Mutating an antibody Fv against an archaeal HPF/RaiA family protein

The antibody Fv studied here covers a largely helical, acid-rich face of an HPF/RaiA family ribosome-associated protein from a Candidatus Woesearchaeota archaeon. All structures and effects described come from computation, and none from experiment.

Target sequence: MNEIQYSGISDLNEEERDTLNEISSKSYEKIKNLLKKDDTTVSVHIKTYRQKGEKKKYSVTVKALAPATSIFRSGTTNWIFANALNDAFDRVQNEIKNHFKM

Starting Fv: VH: QVQLVQSGGEVKKPGASVKVSCKASGYTFTNYYISWVRQAPGQGLEWMGWIDPDDGNTNYEQKFQGRVTMTTDTSTGTAYMELRSLTSDDTAVYYCARKGISSRGSGGHSRLDVWGQGTTVTVSS VL: DIQLTQSPDSLAVSLGERATINCKSSQSLYLSQVELDYLAWYQQKPGQPPKLLIYWAKSRASGVPDRFSGSGSGTDFTLTISSLQAEDVAVYYCQQGYNRPLTFGGGTKVDIK

Computed backbone of the complex, before any changes:
Amino acid sequence: MNEIQYSGISDLNEEERDTLNEISSKSYEKIKNLLKKDDTTVSVHIKTYRQKGEKKKYSVTVKALAPATSIFRSGTTNWIFANALNDAFDRVQNEIKNHFKM
Amino acid sequence: QVQLVQSGGEVKKPGASVKVSCKASGYTFTNYYISWVRQAPGQGLEWMGWIDPDDGNTNYEQKFQGRVTMTTDTSTGTAYMELRSLTSDDTAVYYCARKGISSRGSGGHSRLDVWGQGTTVTVSS
Amino acid sequence: DIQLTQSPDSLAVSLGERATINCKSSQSLYLSQVELDYLAWYQQKPGQPPKLLIYWAKSRASGVPDRFSGSGSGTDFTLTISSLQAEDVAVYYCQQGYNRPLTFGGGTKVDIK
């Protein structure tokens, strides 16, 4: 188990689930490099909200941690899933950089 | 129309290098990885590696590490693959191919949906 | 590395008949966290690049005729051409996208009987 853990994926279609895996895997490598810990874990939690008229809005929470580090966390919302994911991961990366004065 | 157009065939001597270009059009170049795949005469397909045009990150198959360099020029939408220290075993058709899902995140290796026409590289003495 | 074994190496099928191609993976291609099998099928005609037919084991790529279908999960996958046409004469490859390096099956040549 697992460098990356996902939850809340039941309302995602196949394209969104593949997008989740790809963006998160790439972002995980960046986070691991920033924390300089091979045993870094990342959790991604998705909530989906339907408005009347069948549009989905996505809430994405990302948490990153490694042994002996602070926990780094972000939450974002967006009507476009990839944007919510990228923004959440970007915020976590920025939080790490700010913490270590990078 | 999404399209990948590759540079023309080349004949090289052992020990030389070759650089193949792959010009992309009809889509946002930085949103999709470019893979390079080769096929020796009468043989199957062999993945060489990929490059993420968004940040220049590369991943090479182990047998090519140290001999291959993949780059991109985002201003022209062009990917390049350079293979050095050529031997006759490198005679093949070289393809560039795009990953098949559009997302704001580049990435993945799930499938290759658009292929260039191929570039034949012949290595002979 | 994940090895993909295709069978048969070649087959001849009468026009309008069913062609069946198998691909077996040395390890599971099913990623349970996202519930997808990372297997694709390609068609390659002589002198041409490969063309994507099927991805995620079962999903037809845009513009691919209904006679092409993919099935299977985990380690065992099948490409079926329900009614072979003359233009379907080609070599067919499976490809896994589960782990690096990406690997392909050895190919299956389909001819008309």

Residues are numbered sequentially along each chain, without an antibody numbering scheme. The light chain lies over target Glu14, Glu15, Arg17, Asp18 and Asn21 and reaches a neighboring strand at Ile4 and Tyr6. The heavy chain forms salt bridges with target Glu15, Glu22 and Lys26. Each variant is built on the running best, initially the starting Fv, and compared with it.

Variant 1. Isoleucine goes in place of heavy-chain Arg111, which pairs with target Glu15, and tyrosine in place of light-chain Gln33, which hydrogen-bonds to the target's Ile4 backbone and rests against its Tyr6. Predicted binding is much weaker, and the complex cannot be modelled reliably. Losing either polar contact could be responsible.

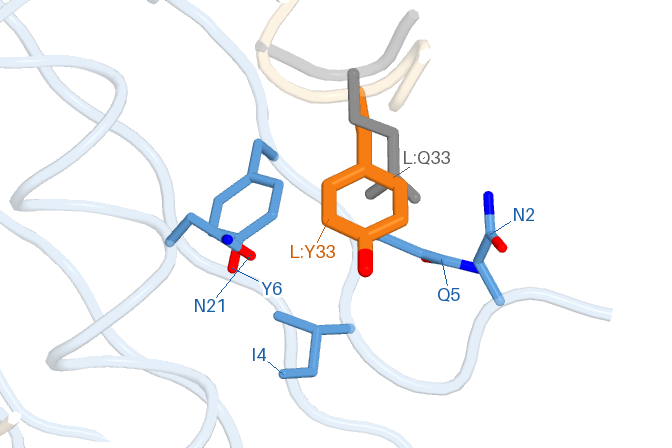
Light-chain tyrosine in place of Gln33 near target Ile4, Gln5 and Tyr6, with the old side chain gray, the new one orange and target residues blue. Throughout, dashed lines are the polar contacts of just the one model drawn; only those that persist from model to model count as bonds in the text.

Variant 2. This variant has threonine in place of heavy-chain Ser110, which grazes target Asp18 and Glu22, and histidine in place of light-chain Tyr38, a hydrogen-bond partner of that Asp18. It comes out far behind in the prediction, with no dependable binding geometry. The shorter histidine may not reach the aspartate, though the threonine could also contribute.

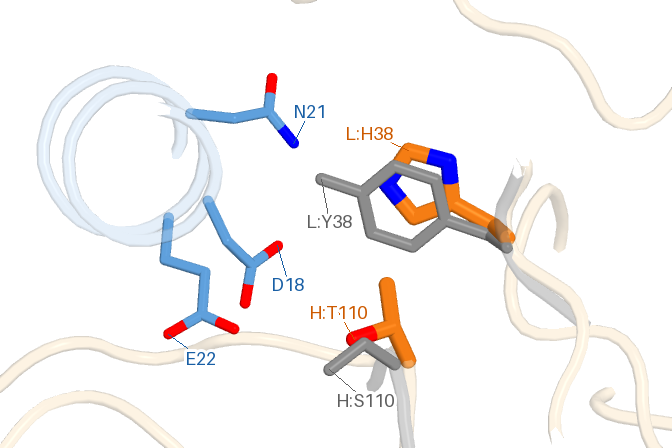
Light-chain histidine in place of Tyr38 and heavy-chain threonine in place of Ser110, with target Asp18, Asn21 and Glu22.

Variant 3. Asparagine is tried in place of light-chain Leu31, which leans on target Asn21 from CDR-L1. Predicted affinity is essentially unchanged. The asparagine only brushes Asn21, suggesting that the leucine's contact adds little. Leucine stays.

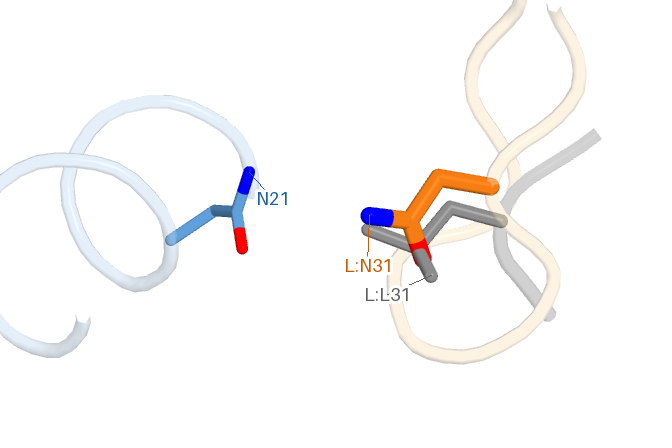
Light-chain asparagine in place of Leu31, beside target Asn21.

Variant 4. In CDR-H3, leucine goes in place of heavy-chain Gly105, which makes faint contact with target Ile23. The mutation is computed to be unfavorable, and the Fv's placement becomes uncertain. The loop may need glycine's backbone freedom, or may lack room for a side chain.

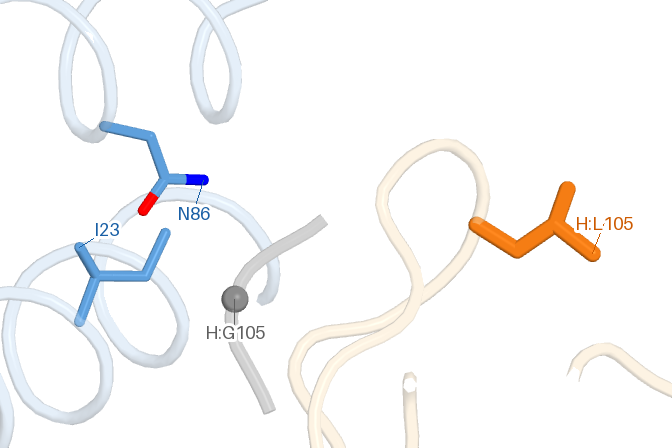
Heavy-chain leucine in place of Gly105, overlaid on the earlier pose near target Ile23 and Asn86.

Variant 5. Arginine goes in place of light-chain Tyr38, whose hydroxyl bonds to target Asp18. Predicted binding is weaker. Yet the arginine forms salt bridges with target Asp18 and Glu22 and a hydrogen bond to Asn21, while heavy-chain Ile101 and Arg104 also gain contacts. These gains do not explain the result; perhaps the tyrosine ring fits in a way a flexible, charged side chain cannot.

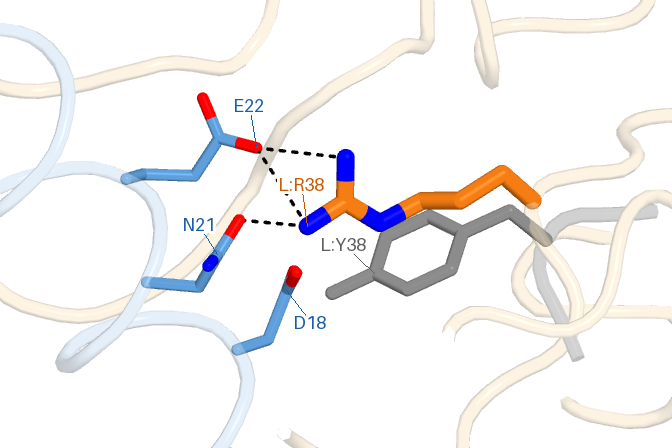
Light-chain arginine in place of Tyr38, with target Asp18, Asn21 and Glu22.

Variant 6. The light chain receives arginine in place of Val34 and leucine in place of Tyr55. The valine nestles among target Tyr6, Arg17 and Asn21, with its backbone hydrogen-bonded to Arg17; the framework tyrosine just skims target Glu15. The variant is expected to be a much weaker binder, and no trustworthy arrangement emerges. Losing the valine's closer fit is the likelier cause, but this pair cannot establish that.

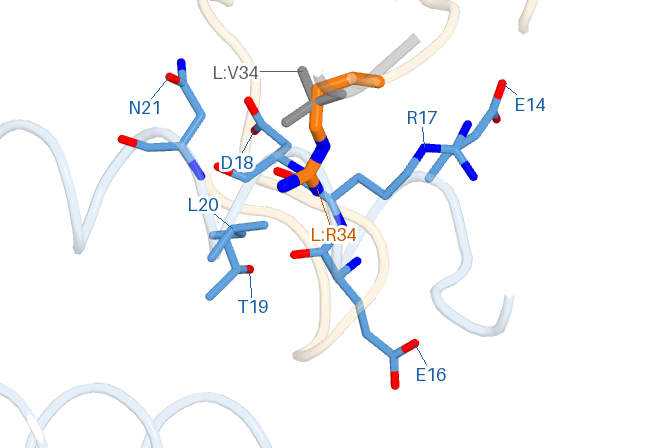
Light-chain arginine in place of Val34, overlaid on the earlier pose near target Arg17, Asp18 and Asn21.

Variant 7. Leucine in place of heavy-chain Gly105, near target Ile23, is now combined with tyrosine in place of light-chain Leu36, which lies against target Glu14, Arg17 and Asp18. Predicted affinity is far lower, and the docking is unresolved. The drop exceeds that from the glycine mutation alone, so the tyrosine probably adds a penalty, perhaps through its bulk.

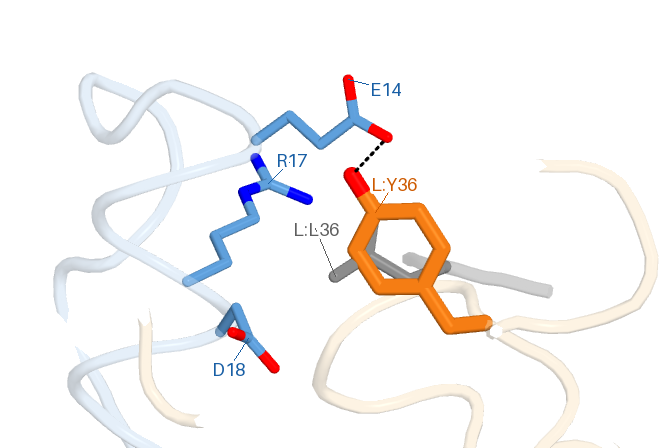
Light-chain tyrosine in place of Leu36, with target Glu14, Arg17 and Asp18.

Variant 8. Arginine in place of light-chain Val34, the residue tucked among target Tyr6, Arg17 and Asn21, is tested alone. It is computed to be strongly unfavorable, again without a reliable complex. This mutation is therefore enough to account for variant 6. A long cationic side chain probably crowds the site and repels target Arg17.

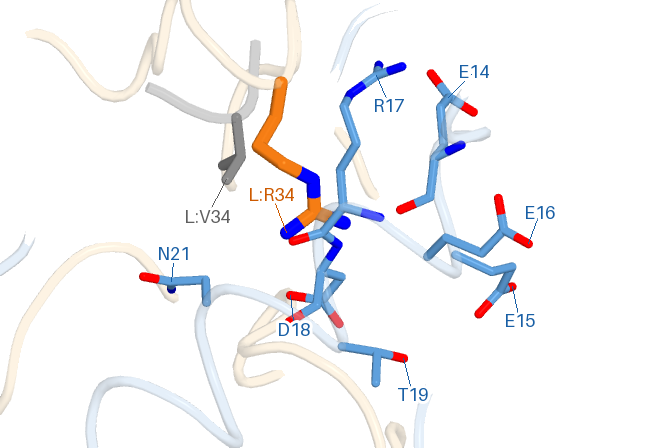
Light-chain arginine in place of Val34, superimposed on the earlier pose with target Arg17, Asp18 and Asn21.

Variant 9. Tryptophan goes in place of light-chain Leu36, which contacts target Glu14, Arg17 and Asp18 along the helix. The variant falls far behind in the prediction and finds no settled binding position. Together with variant 7, this suggests that the space suits an aliphatic side chain but is too tight for an aromatic ring.

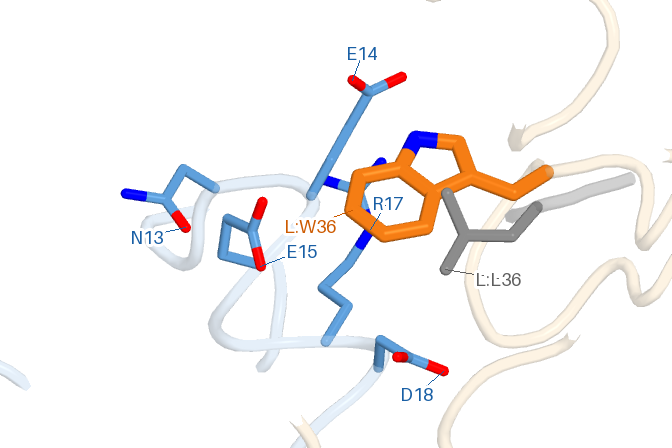
Light-chain tryptophan in place of Leu36, overlaid on the earlier pose near target Glu14, Arg17 and Asp18.

Variant 10. In CDR-L2, tyrosine goes in place of light-chain Trp56, whose rings lie against target Glu14, Glu15 and Asp18. Predicted binding is stronger, and this becomes the running best. Tyrosine keeps that packing and adds hydrogen bonds to Glu15 and Asp18, so a ring bearing a hydroxyl seems well suited to this acidic patch. Elsewhere, heavy-chain Ile101 meets target Thr19, heavy-chain Ser110 bonds to target Asp18, and the backbone of light-chain Glu35 bonds to target Arg17.

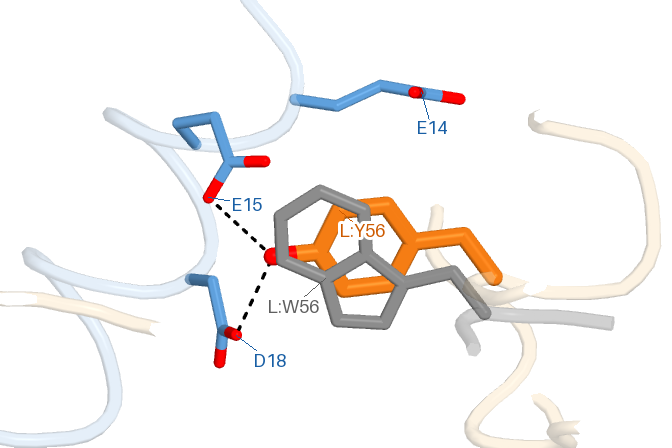
Light-chain tyrosine in place of Trp56, with target Glu14, Glu15 and Asp18.

Variant 11. Aspartate goes in place of heavy-chain Asn57 in CDR-H2, and valine in place of light-chain Tyr98 in CDR-L3; neither original residue has a lasting contact with the target. The pair comes out ahead in the prediction and is carried forward. The new residues make no lasting contact either, although heavy-chain Ser106 now touches target Ile23. The effect is presumably indirect and cannot be assigned to either mutation.

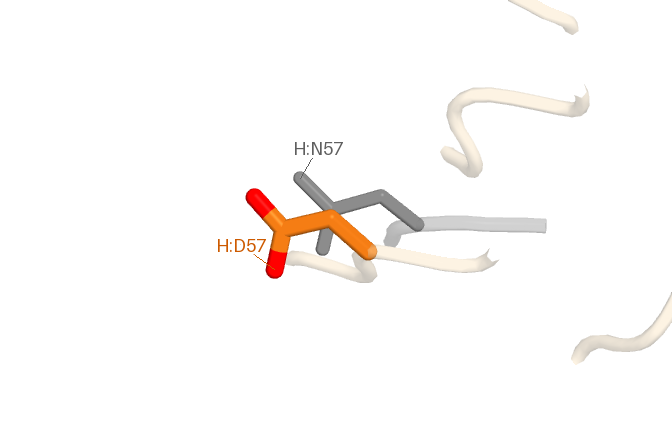
Heavy-chain aspartate in place of Asn57, with no target residue close enough to draw.

Variant 12. Tryptophan returns in place of light-chain Tyr56, which in the running best lies against target Glu14, Glu15 and Asp18 and hydrogen-bonds to the last. Predicted affinity is lower, so tyrosine stays. Tryptophan preserves the packing but loses the hydrogen bond, supporting a role for the hydroxyl. The backbone of heavy-chain His109 gains a bond to target Asp18, but heavy-chain Ser106 and Arg111 and light-chain Tyr55 all lose contacts.

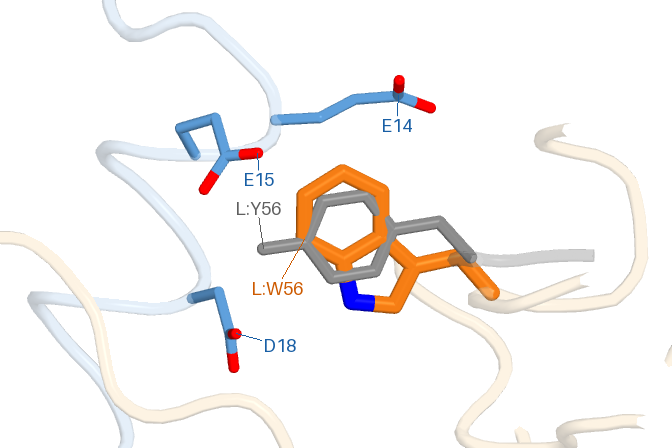
Light-chain tryptophan in place of Tyr56, with target Glu14, Glu15 and Asp18.

Variant 13. Arginine goes in place of heavy-chain His109, which grazes target Glu22, and asparagine in place of light-chain Leu31, now only lightly touching target Asn21. Predicted binding is about the same, and neither mutation is kept. The Fv shifts, with the arginine pairing with target Asp18 and resting on Glu22, while the asparagine stays marginal. Heavy-chain Ser102 and Gly108 gain contacts, but heavy-chain Asp52 and Asp55 let go of target Lys26, so gains and losses may cancel.

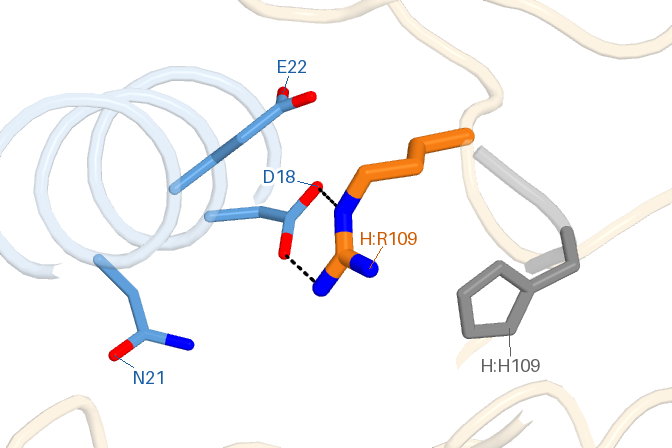
Heavy-chain arginine in place of His109, with the earlier binder overlaid on the new pose near target Asp18, Asn21 and Glu22.

Variant 14. Aspartate goes in place of light-chain Tyr56, the ring covering target Glu14, Glu15 and Asp18. This is expected to be a far weaker binder, and its position on the target is poorly defined. The likely reason is that aspartate gives up the ring's packing and brings a negative charge into an acidic cluster.

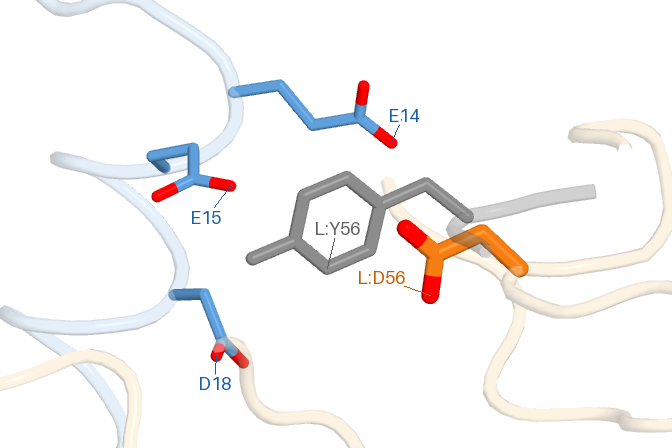
Light-chain aspartate in place of Tyr56, with target Glu14, Glu15 and Asp18.

Variant 15. Glutamate goes in place of heavy-chain Asp113 in CDR-H3, and glutamine in place of light-chain Asp37 in CDR-L1; neither aspartate consistently touches the target. The combination is computed to be favorable and becomes the running best. The new side chains also stay clear, and heavy-chain Arg104 and Ser106 lose contacts, so the contacts offer no explanation. Less negative charge near an acidic target might help, but neither mutation is tested alone.

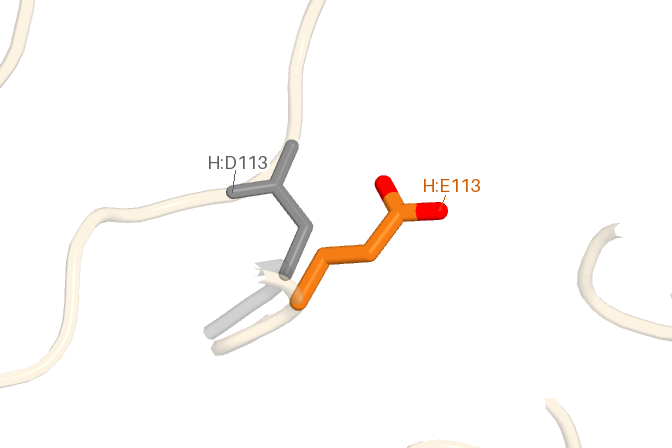
Heavy-chain glutamate in place of Asp113, with no target residue near enough to show.

Variant 16. Valine goes in place of heavy-chain Ile101, which has no persistent target contact in the running best. The prediction shows little difference, and isoleucine stays. Valine also sits apart from the target. Heavy-chain Arg104 regains target Asn86 and Asp90, and heavy-chain Ser106 regains target Ile23, which suggests that these contacts matter little.

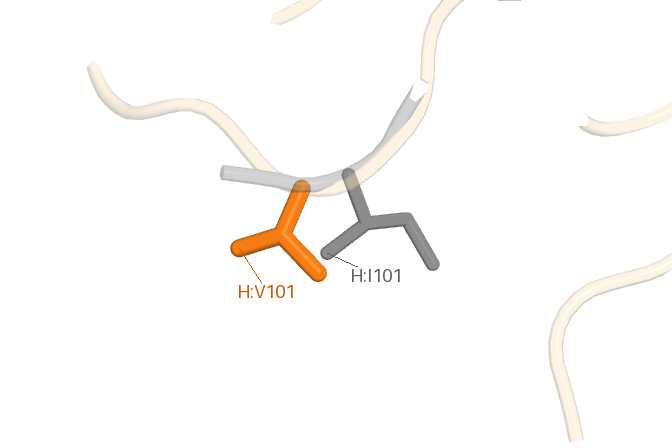
Heavy-chain valine in place of Ile101, with no target residue within drawing range.

The overall best is variant 15, with a confidently modelled interface and much stronger predicted binding than the starting Fv. It carries heavy-chain Asp57 and Glu113 and light-chain Gln37, Tyr56 and Val98.

Final Fv: VH: QVQLVQSGGEVKKPGASVKVSCKASGYTFTNYYISWVRQAPGQGLEWMGWIDPDDGDTNYEQKFQGRVTMTTDTSTGTAYMELRSLTSDDTAVYYCARKGISSRGSGGHSRLEVWGQGTTVTVSS VL: DIQLTQSPDSLAVSLGERATINCKSSQSLYLSQVELQYLAWYQQKPGQPPKLLIYYAKSRASGVPDRFSGSGSGTDFTLTISSLQAEDVAVYYCQQGVNRPLTFGGGTKVDIK

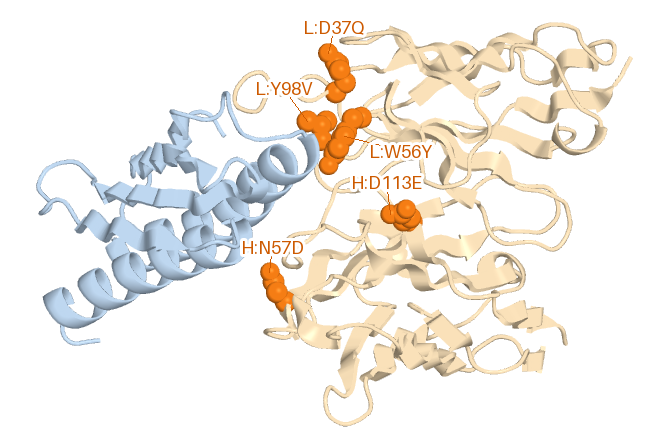
The final complex, with the target pale blue, the binder pale orange and the side chains that differ from the start as orange spheres.

Against this target, the predictions favor a close light-chain fit along the helix. Light-chain Val34 and Leu36 supply compact aliphatic side chains around target Arg17. Light-chain Tyr56 and Tyr38 offer rings with hydroxyls to target Asp18 and its neighbors Glu15 and Asn21. In the final model, light-chain Gln33 bonds to the target strand, heavy-chain Arg104 and Arg111 pair with target Glu16 and Glu15, and heavy-chain Asp52 and Asp55 pair with target Lys26, though none of these is mutated in isolation.

The predictions disfavor arginine at light-chain positions 34 and 38, large rings at light-chain 36, aspartate at light-chain 56 and leucine at heavy-chain 105. Extra salt bridges alone do not ensure a better prediction, while mutations away from the contact surface can improve it.